# Nanobody mutations against a Halalkalicoccus UspA domain

The target is a UspA domain protein from Halalkalicoccus.

Target sequence: MQILVPIDGSGSSFDALRFGVEFARGFDADLAVVHFAAERTEATDDLFERARGEIRDGGLEADPELIETDVVTESGAARKVGERIVSLARERGYDHVVMGRATSGRLERFVVGSASEAVVEESDLPVTLIP

Starting nanobody, numbered sequentially along the chain: QVQLQESGGGLVQAGGSLRLSCAASGNTRSIGPMGWYRQAPGKEREFVAGINVDATSYADSVKGRFTISRDNAKNTVYLQMNSLKPEDTAVYYCAADDTVTNEEYWGQGTQVTVSS

The predicted pose of the binder on its target:
Amino acid sequence: MQILVPIDGSGSSFDALRFGVEFARGFDADLAVVHFAAERTEATDDLFERARGEIRDGGLEADPELIETDVVTESGAARKVGERIVSLARERGYDHVVMGRATSGRLERFVVGSASEAVVEESDLPVTLIP
Amino acid sequence: QVQLQESGGGLVQAGGSLRLSCAASGNTRSIGPMGWYRQAPGKEREFVAGINVDATSYADSVKGRFTISRDNAKNTVYLQMNSLKPEDTAVYYCAADDTVTNEEYWGQGTQVTVSS
Repeated sequence: MQILVPIDGSGSSFDALRFGVEFARGFDADLAVVHFAAERTEATDDLFERARGEIRDGGLEADPELIETDVVTESGAARKVGERIVSLARERGYDHVVMGRATSGRLERFVVGSASEAVVEESDLPVTLIP
Repeated sequence: QVQLQESGGGLVQAGGSLRLSCAASGNTRSIGPMGWYRQAPGKEREFVAGINVDATSYADSVKGRFTISRDNAKNTVYLQMNSLKPEDTAVYYCAADDTVTNEEYWGQGTQVTVSS
């Protein structure tokens, strides 16, 4: 069983990562952690270092992976990222997606779009949303 | 605890430029998204610009005129404001999300006044 956790550095995505680690441990599943960006930067490296810390604190080891894509720079980027999550899951045979949902009233809502809406609408595999 | 301190506000003529800074201090390791809101007199506070990792976002009213950037080494976010209009007159507030506690921190605000 392979569980996919997309991360973007928001509190919601880290909540989803922490849940995904527990979920993977509970099912003795493999954890795949991904971030979508146009290019790798120092900010990406910092994100991955923090993600590794969360994964290790939860009792697992996994290396976050950068998925390079230009859709993050386009209009409607959040929806396109969601569509890319679904296509990635099909291509790689992931069994479950665990992802955050940006909460109203926090800054993350304005910077991190609603990729989860596209994933829920278009996915044919189980999706867990963490509020 | 995290403290946010804005600076760089002031009075500027329409068409002019200002650069706002917001320095985060304290226990900043878990800070993720940072950004700017503004509040004009008698109006509700509104989102202006935000940055998280490698993603940026802007309110429609400021796109093409304002640029947000971040210096992770200094825990500081910047807002470069170009082509300022009288409508941009407001108190500008820095905000930051804590990705562990899910708290949102706010600065005390800096006044920007654009004269016609």

Every structure here is a prediction, and every binding outcome is inferred from those structures rather than measured.

## D97->E

The binder's D97, in CDR3, rests against the target's L107 and hydrogen-bonds to the backbone of E108, close to that residue's negative charge. What does a longer acid do here?

Predicted binding is about level, so the starting design remains the incumbent. E97 forms a salt bridge with the target's R106, while the binder's N102 gives up its packing on that arginine. The changes may offset each other.

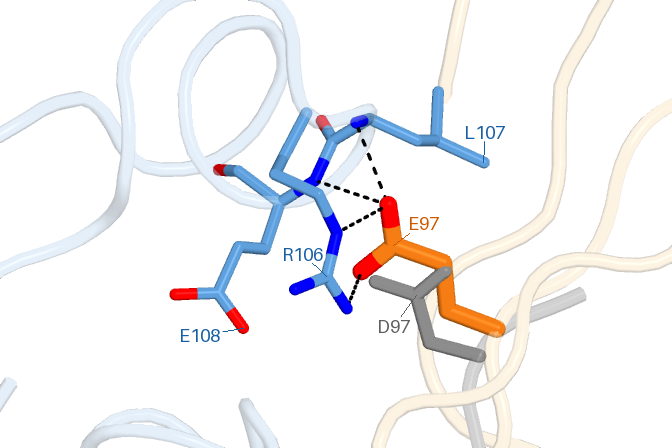
D97->E beside the target's R106, L107 and E108, with the old side chain gray, the new one orange and target residues blue. The close-ups each come from a single predicted structure, whose polar contacts are dashed; a bond that most other predictions lack is treated as absent in the text.

## A55->S

In CDR2, the binder's A55 only grazes the target's V111. Does adding a hydroxyl matter?

The prediction hardly moves, and alanine stays. Serine is just as peripheral, with no evident partner for its hydroxyl.

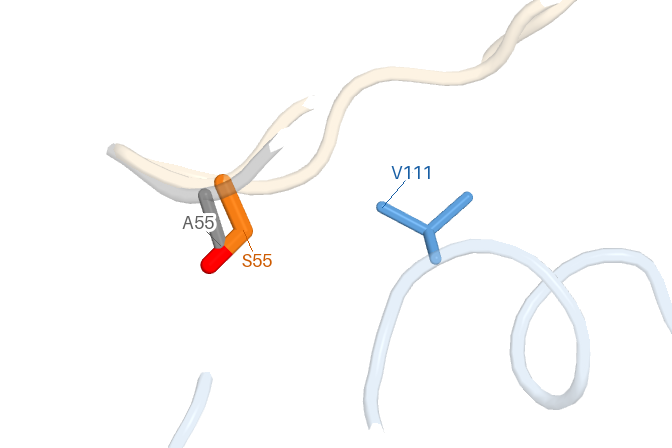
A55->S near the target's V111.

## G32->E

The binder's G32, in CDR1, makes only faint contact with the target's G9. How does a glutamate fare in its place?

It brings a large predicted loss and is discarded. The variant has no reliable pose from which to read contacts, though the loop may need glycine's small size or backbone freedom.

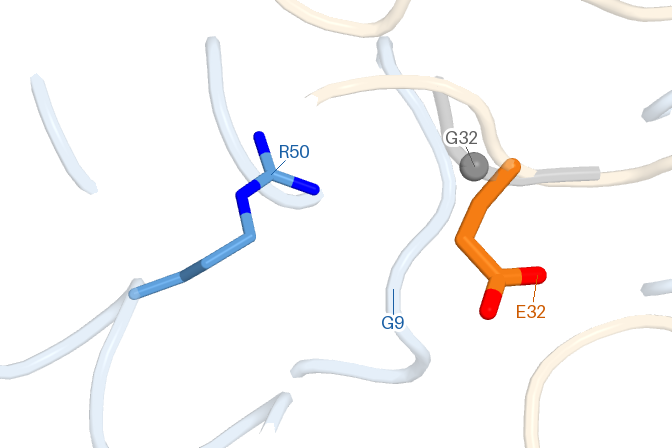
G32->E with the target's G9 and R50.

## P33->H

Next door, the binder's P33 lies against the target's S10, L107 and E108. What happens when its ring becomes an imidazole?

The predicted loss is large, and proline is kept. Without a dependable model of the complex the cause is uncertain, but a polar ring may be a poor neighbor for L107.

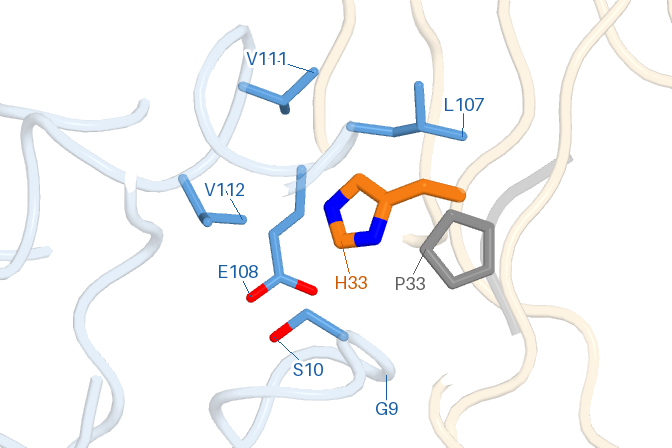
P33->H among the target's G9, S10, L107, E108, V111 and V112.

## S57->L

The binder's S57, in CDR2, hydrogen-bonds to the backbone of the target's F110. How does hydrophobic bulk compare with that bond?

The answer is a predicted loss, leaving the incumbent in place. Leucine meets the target's R109 and F110, but the hydrogen bond disappears, and the binder's framework residues Y37 and F47 lose contact with F110. The new packing apparently cannot repay what it displaces.

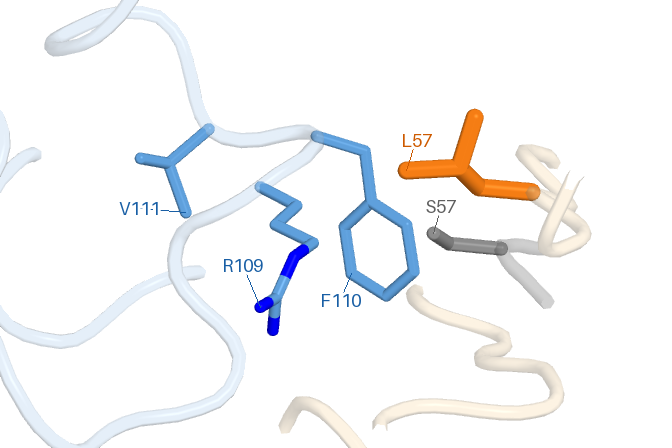
S57->L beside the target's R109, F110 and V111.

## D54->H

Also in CDR2, the binder's D54 forms a hydrogen bond with the target's H35. What if a second histidine faces it instead?

This mutation is dropped after a large predicted loss. No convincing pose emerges, so we can only infer that a compact carboxylate suits H35 better than a bulkier, mostly neutral ring.

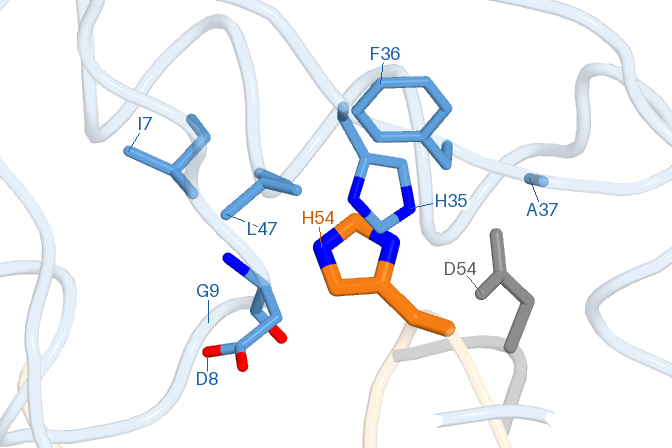
D54->H laid onto the earlier design's pose, with the target's H35 and nearby residues including D8, A37 and L47.

## P33->E

The binder's P33 still contacts the target's S10, L107 and E108. What does a flexible, charged side chain make of this spot?

It too suffers a large predicted loss, with no trustworthy pose, and the incumbent stands. Placing an acid beside the target's acidic E108 and nonpolar L107 is a plausible cause.

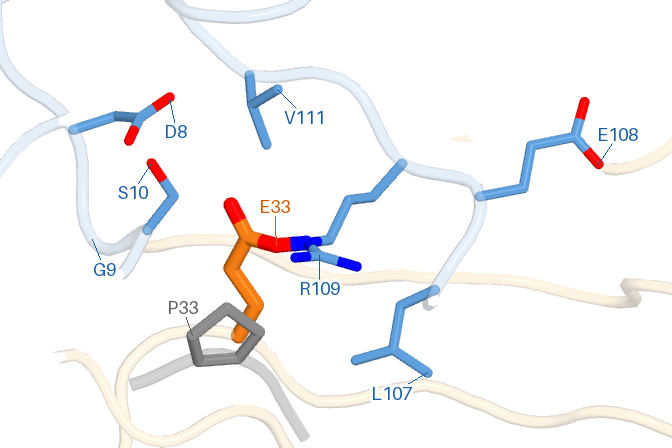
P33->E amid target residues including D8, S10, L107, E108 and V111.

## N52->L

The binder's N52, in CDR2, hydrogen-bonds to the backbone of the target's D8 and touches G9 and V111. What follows from a nonpolar side chain of similar size?

A predicted gain follows, and this variant becomes the incumbent. Leucine gives up the hydrogen bond but packs against the target's G9, S10, V111 and V112, while the binder's S57 also comes to touch V111. Covering the two valines with a well-fitting hydrophobic group is probably worth more than the lost bond.

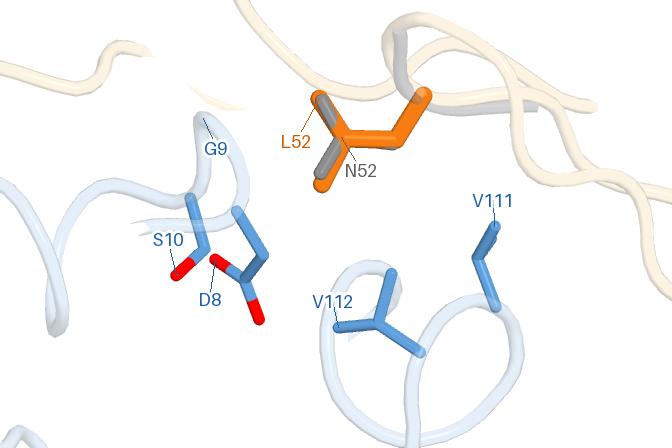
N52->L with the target's D8, G9, S10, V111 and V112.

## D97->E with L52 in place

In this incumbent, the binder's D97 has a salt bridge to the target's R106 and a hydrogen bond to the backbone of E108. How does glutamate compare in this setting?

This time it yields a predicted gain, so E97 is carried forward with L52. It retains the salt bridge, adds packing on R106 and shifts its hydrogen bond to the target's L107 backbone, although the binder's N102 loses a bond to the target's D15. The extra reach may fit R106 better once L52 is present. A mutation that is neutral in one background can count in another.

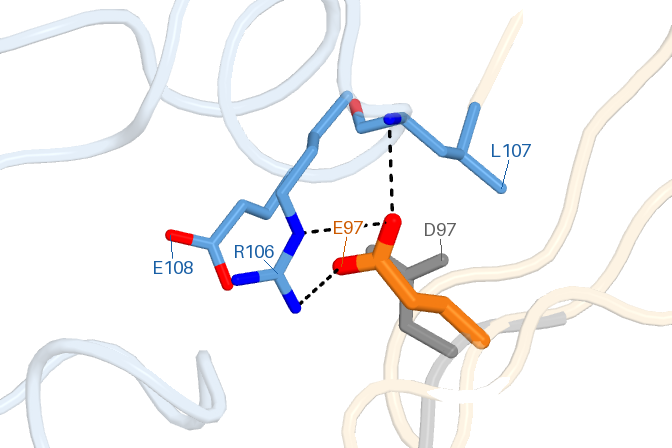
D97->E in the L52 background, beside the target's R106, L107 and E108.

## L52->F

The binder's L52 nestles against the target's G9, S10, V111 and V112. What comes of a larger, aromatic side chain?

The result is a large predicted loss, and leucine stays. Phenylalanine touches the same residues and E108 as well, but the binder's E97 loses its salt bridge and packing with the target's R106, and the binder's T99 leaves the target's G11. The ring seems too bulky to fit without disturbing CDR3's contacts.

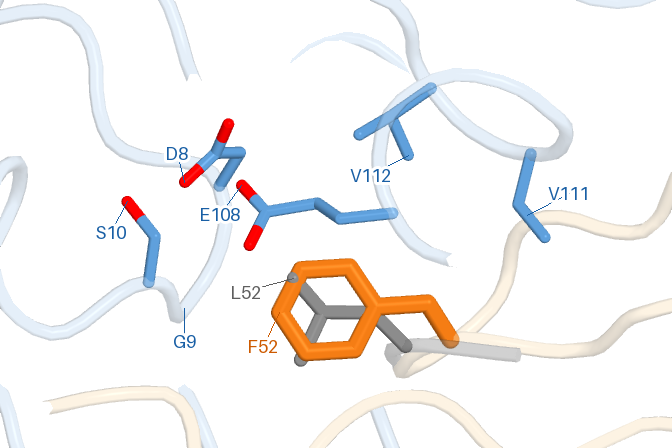
L52->F among the target's D8, G9, S10, E108, V111 and V112.

## E97->M

The binder's E97 pairs with the target's R106 and hydrogen-bonds to the L107 backbone, yet sits near the like-charged E108. What is the balance if the charge is removed?

It comes out as a predicted loss, so glutamate remains. Methionine lies against E108 without repulsion but forfeits both the salt bridge and the hydrogen bond. Those attractions appear to outweigh the cost of a neighboring acid.

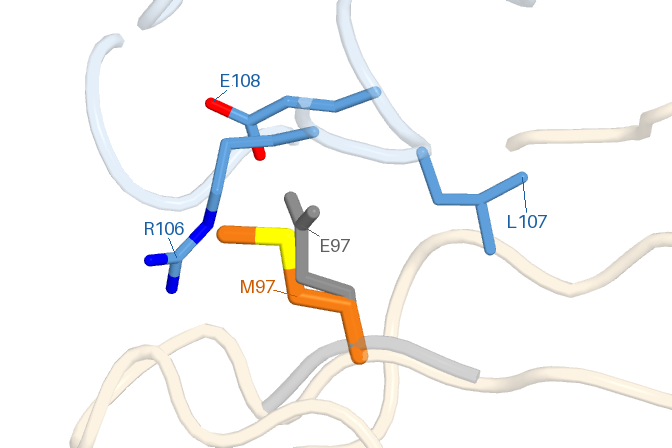
E97->M next to the target's R106, L107 and E108.

## P33->Y

The binder's P33 now touches the target's L107 and E108. Where does a tyrosine leave the design?

Predicted binding is essentially unchanged, and the incumbent keeps its proline. Tyrosine extends to the target's F110 and V111, but the binder's Y37 and F47 lose L107, and its L52 loses V112, so the ring may simply redistribute packing. Since it is tolerated, size alone is unlikely to explain the histidine and glutamate results, although those variants lack L52 and E97.

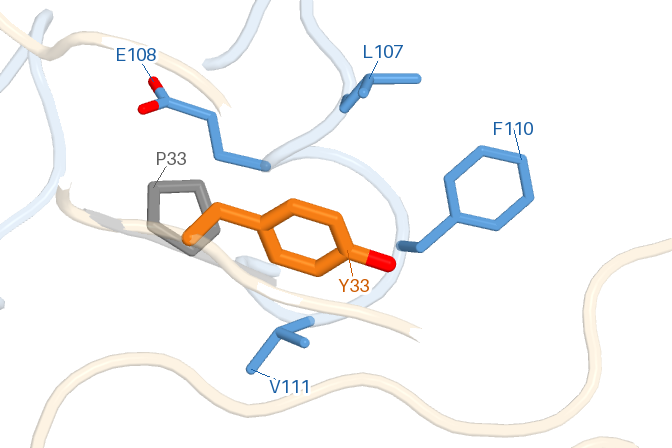
P33->Y against the target's L107, E108, F110 and V111.

## G50->H

The binder's G50, in CDR2, just brushes the target's V111. What does a ring do where there is no side chain at all?

It produces a predicted loss and is set aside. Histidine reaches the target's L107 and F110, but packing is lost between the binder's F47 and L107, its L52 and V112, and its E97 and R106. Glycine probably leaves room that lets these neighbors settle onto the target.

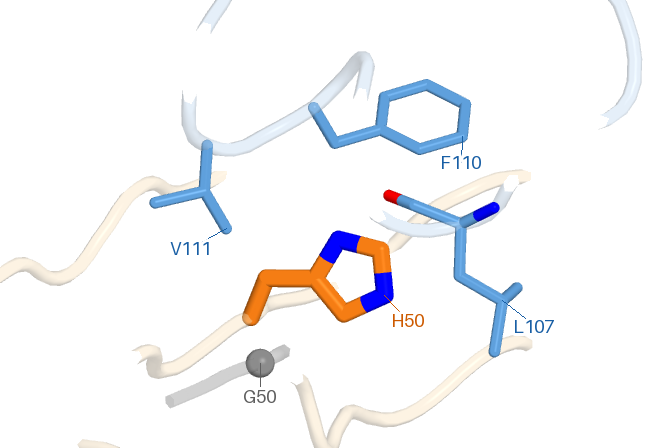
G50->H with the target's L107, F110 and V111.

## A95->F

In CDR3, the binder's A95 is at the very edge of contact with the target's L107. How does phenylalanine alter things?

With a predicted loss, it does not replace the incumbent. The ring presses on the target's R106 and L107, the binder's Y37 shifts from L107 to R106, and its E97 loses the salt bridge. As with F52, added bulk seems to cost a useful charge pair.

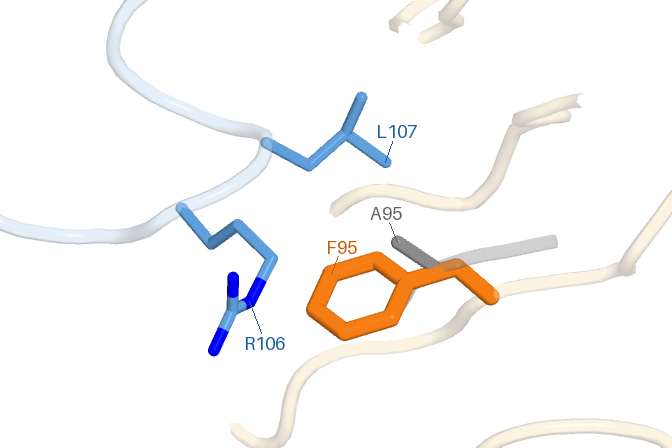
A95->F beside the target's R106 and L107.

## N102->H

The binder's N102, in CDR3, leans on the target's R106 and hydrogen-bonds to it. What does histidine do from this position?

Here we get a predicted gain and a new incumbent. H102 trades R106 for packing on the target's G11 and a hydrogen bond to D15. The binder's E97 and E104 also gain hydrogen bonds, to the backbones of the target's E108 and L107 respectively. The imidazole may be well shaped to span G11 and D15 while the neighboring acids settle along the target's backbone.

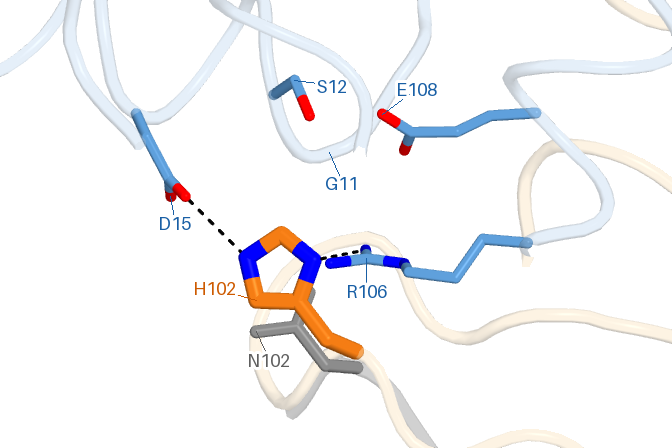
N102->H with the target's G11, S12, D15, R106 and E108.

## The resulting design

The best design combines N52->L, D97->E and N102->H. Together they give a large predicted gain over the start, with a confidently modelled interface.

Final sequence: QVQLQESGGGLVQAGGSLRLSCAASGNTRSIGPMGWYRQAPGKEREFVAGILVDATSYADSVKGRFTISRDNAKNTVYLQMNSLKPEDTAVYYCAAEDTVTHEEYWGQGTQVTVSS

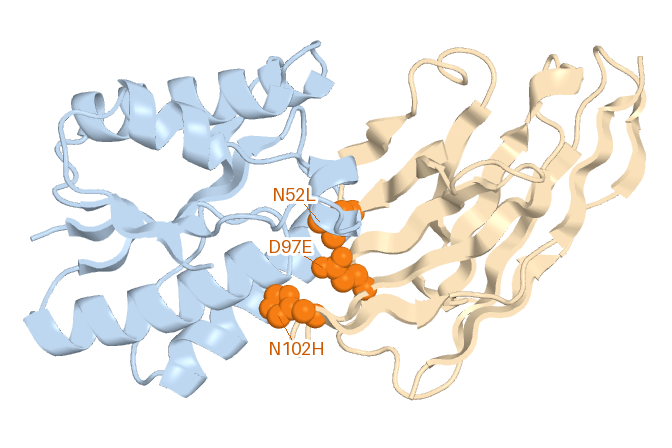
The whole final complex, with the target pale blue, the binder pale orange and the side chains that differ from the start as orange spheres.

## What this target wants from a binder

The predictions favor close, uncrowded packing on the target's L107, F110, V111 and V112. The binder's P33, Y37 and F47 cover L107, with the two aromatics also holding F110. Position 52 does best with a medium-sized aliphatic side chain, leucine, against the valines. The binder's V53 meets the target's A43 and L47, and its T99 touches S10 and G11 and hydrogen-bonds to R50, though neither position is varied here.

Around that packing, the predictions favor specific polar partners on the binder: aspartate at 54 for the target's H35, serine at 57 for the F110 backbone, glutamate at 97 for R106 and the adjoining backbone, and histidine at 102 for G11 and D15.

They argue against rings at binder positions 50, 52 and 95, where new contacts come at the expense of existing ones, and against hydrophobic replacements at 57 and 97. Glutamate at 32 or 33 and histidine at 33 or 54 are also best avoided. Above all, they favor side chains that fit the target while leaving their neighbors' most useful contacts intact.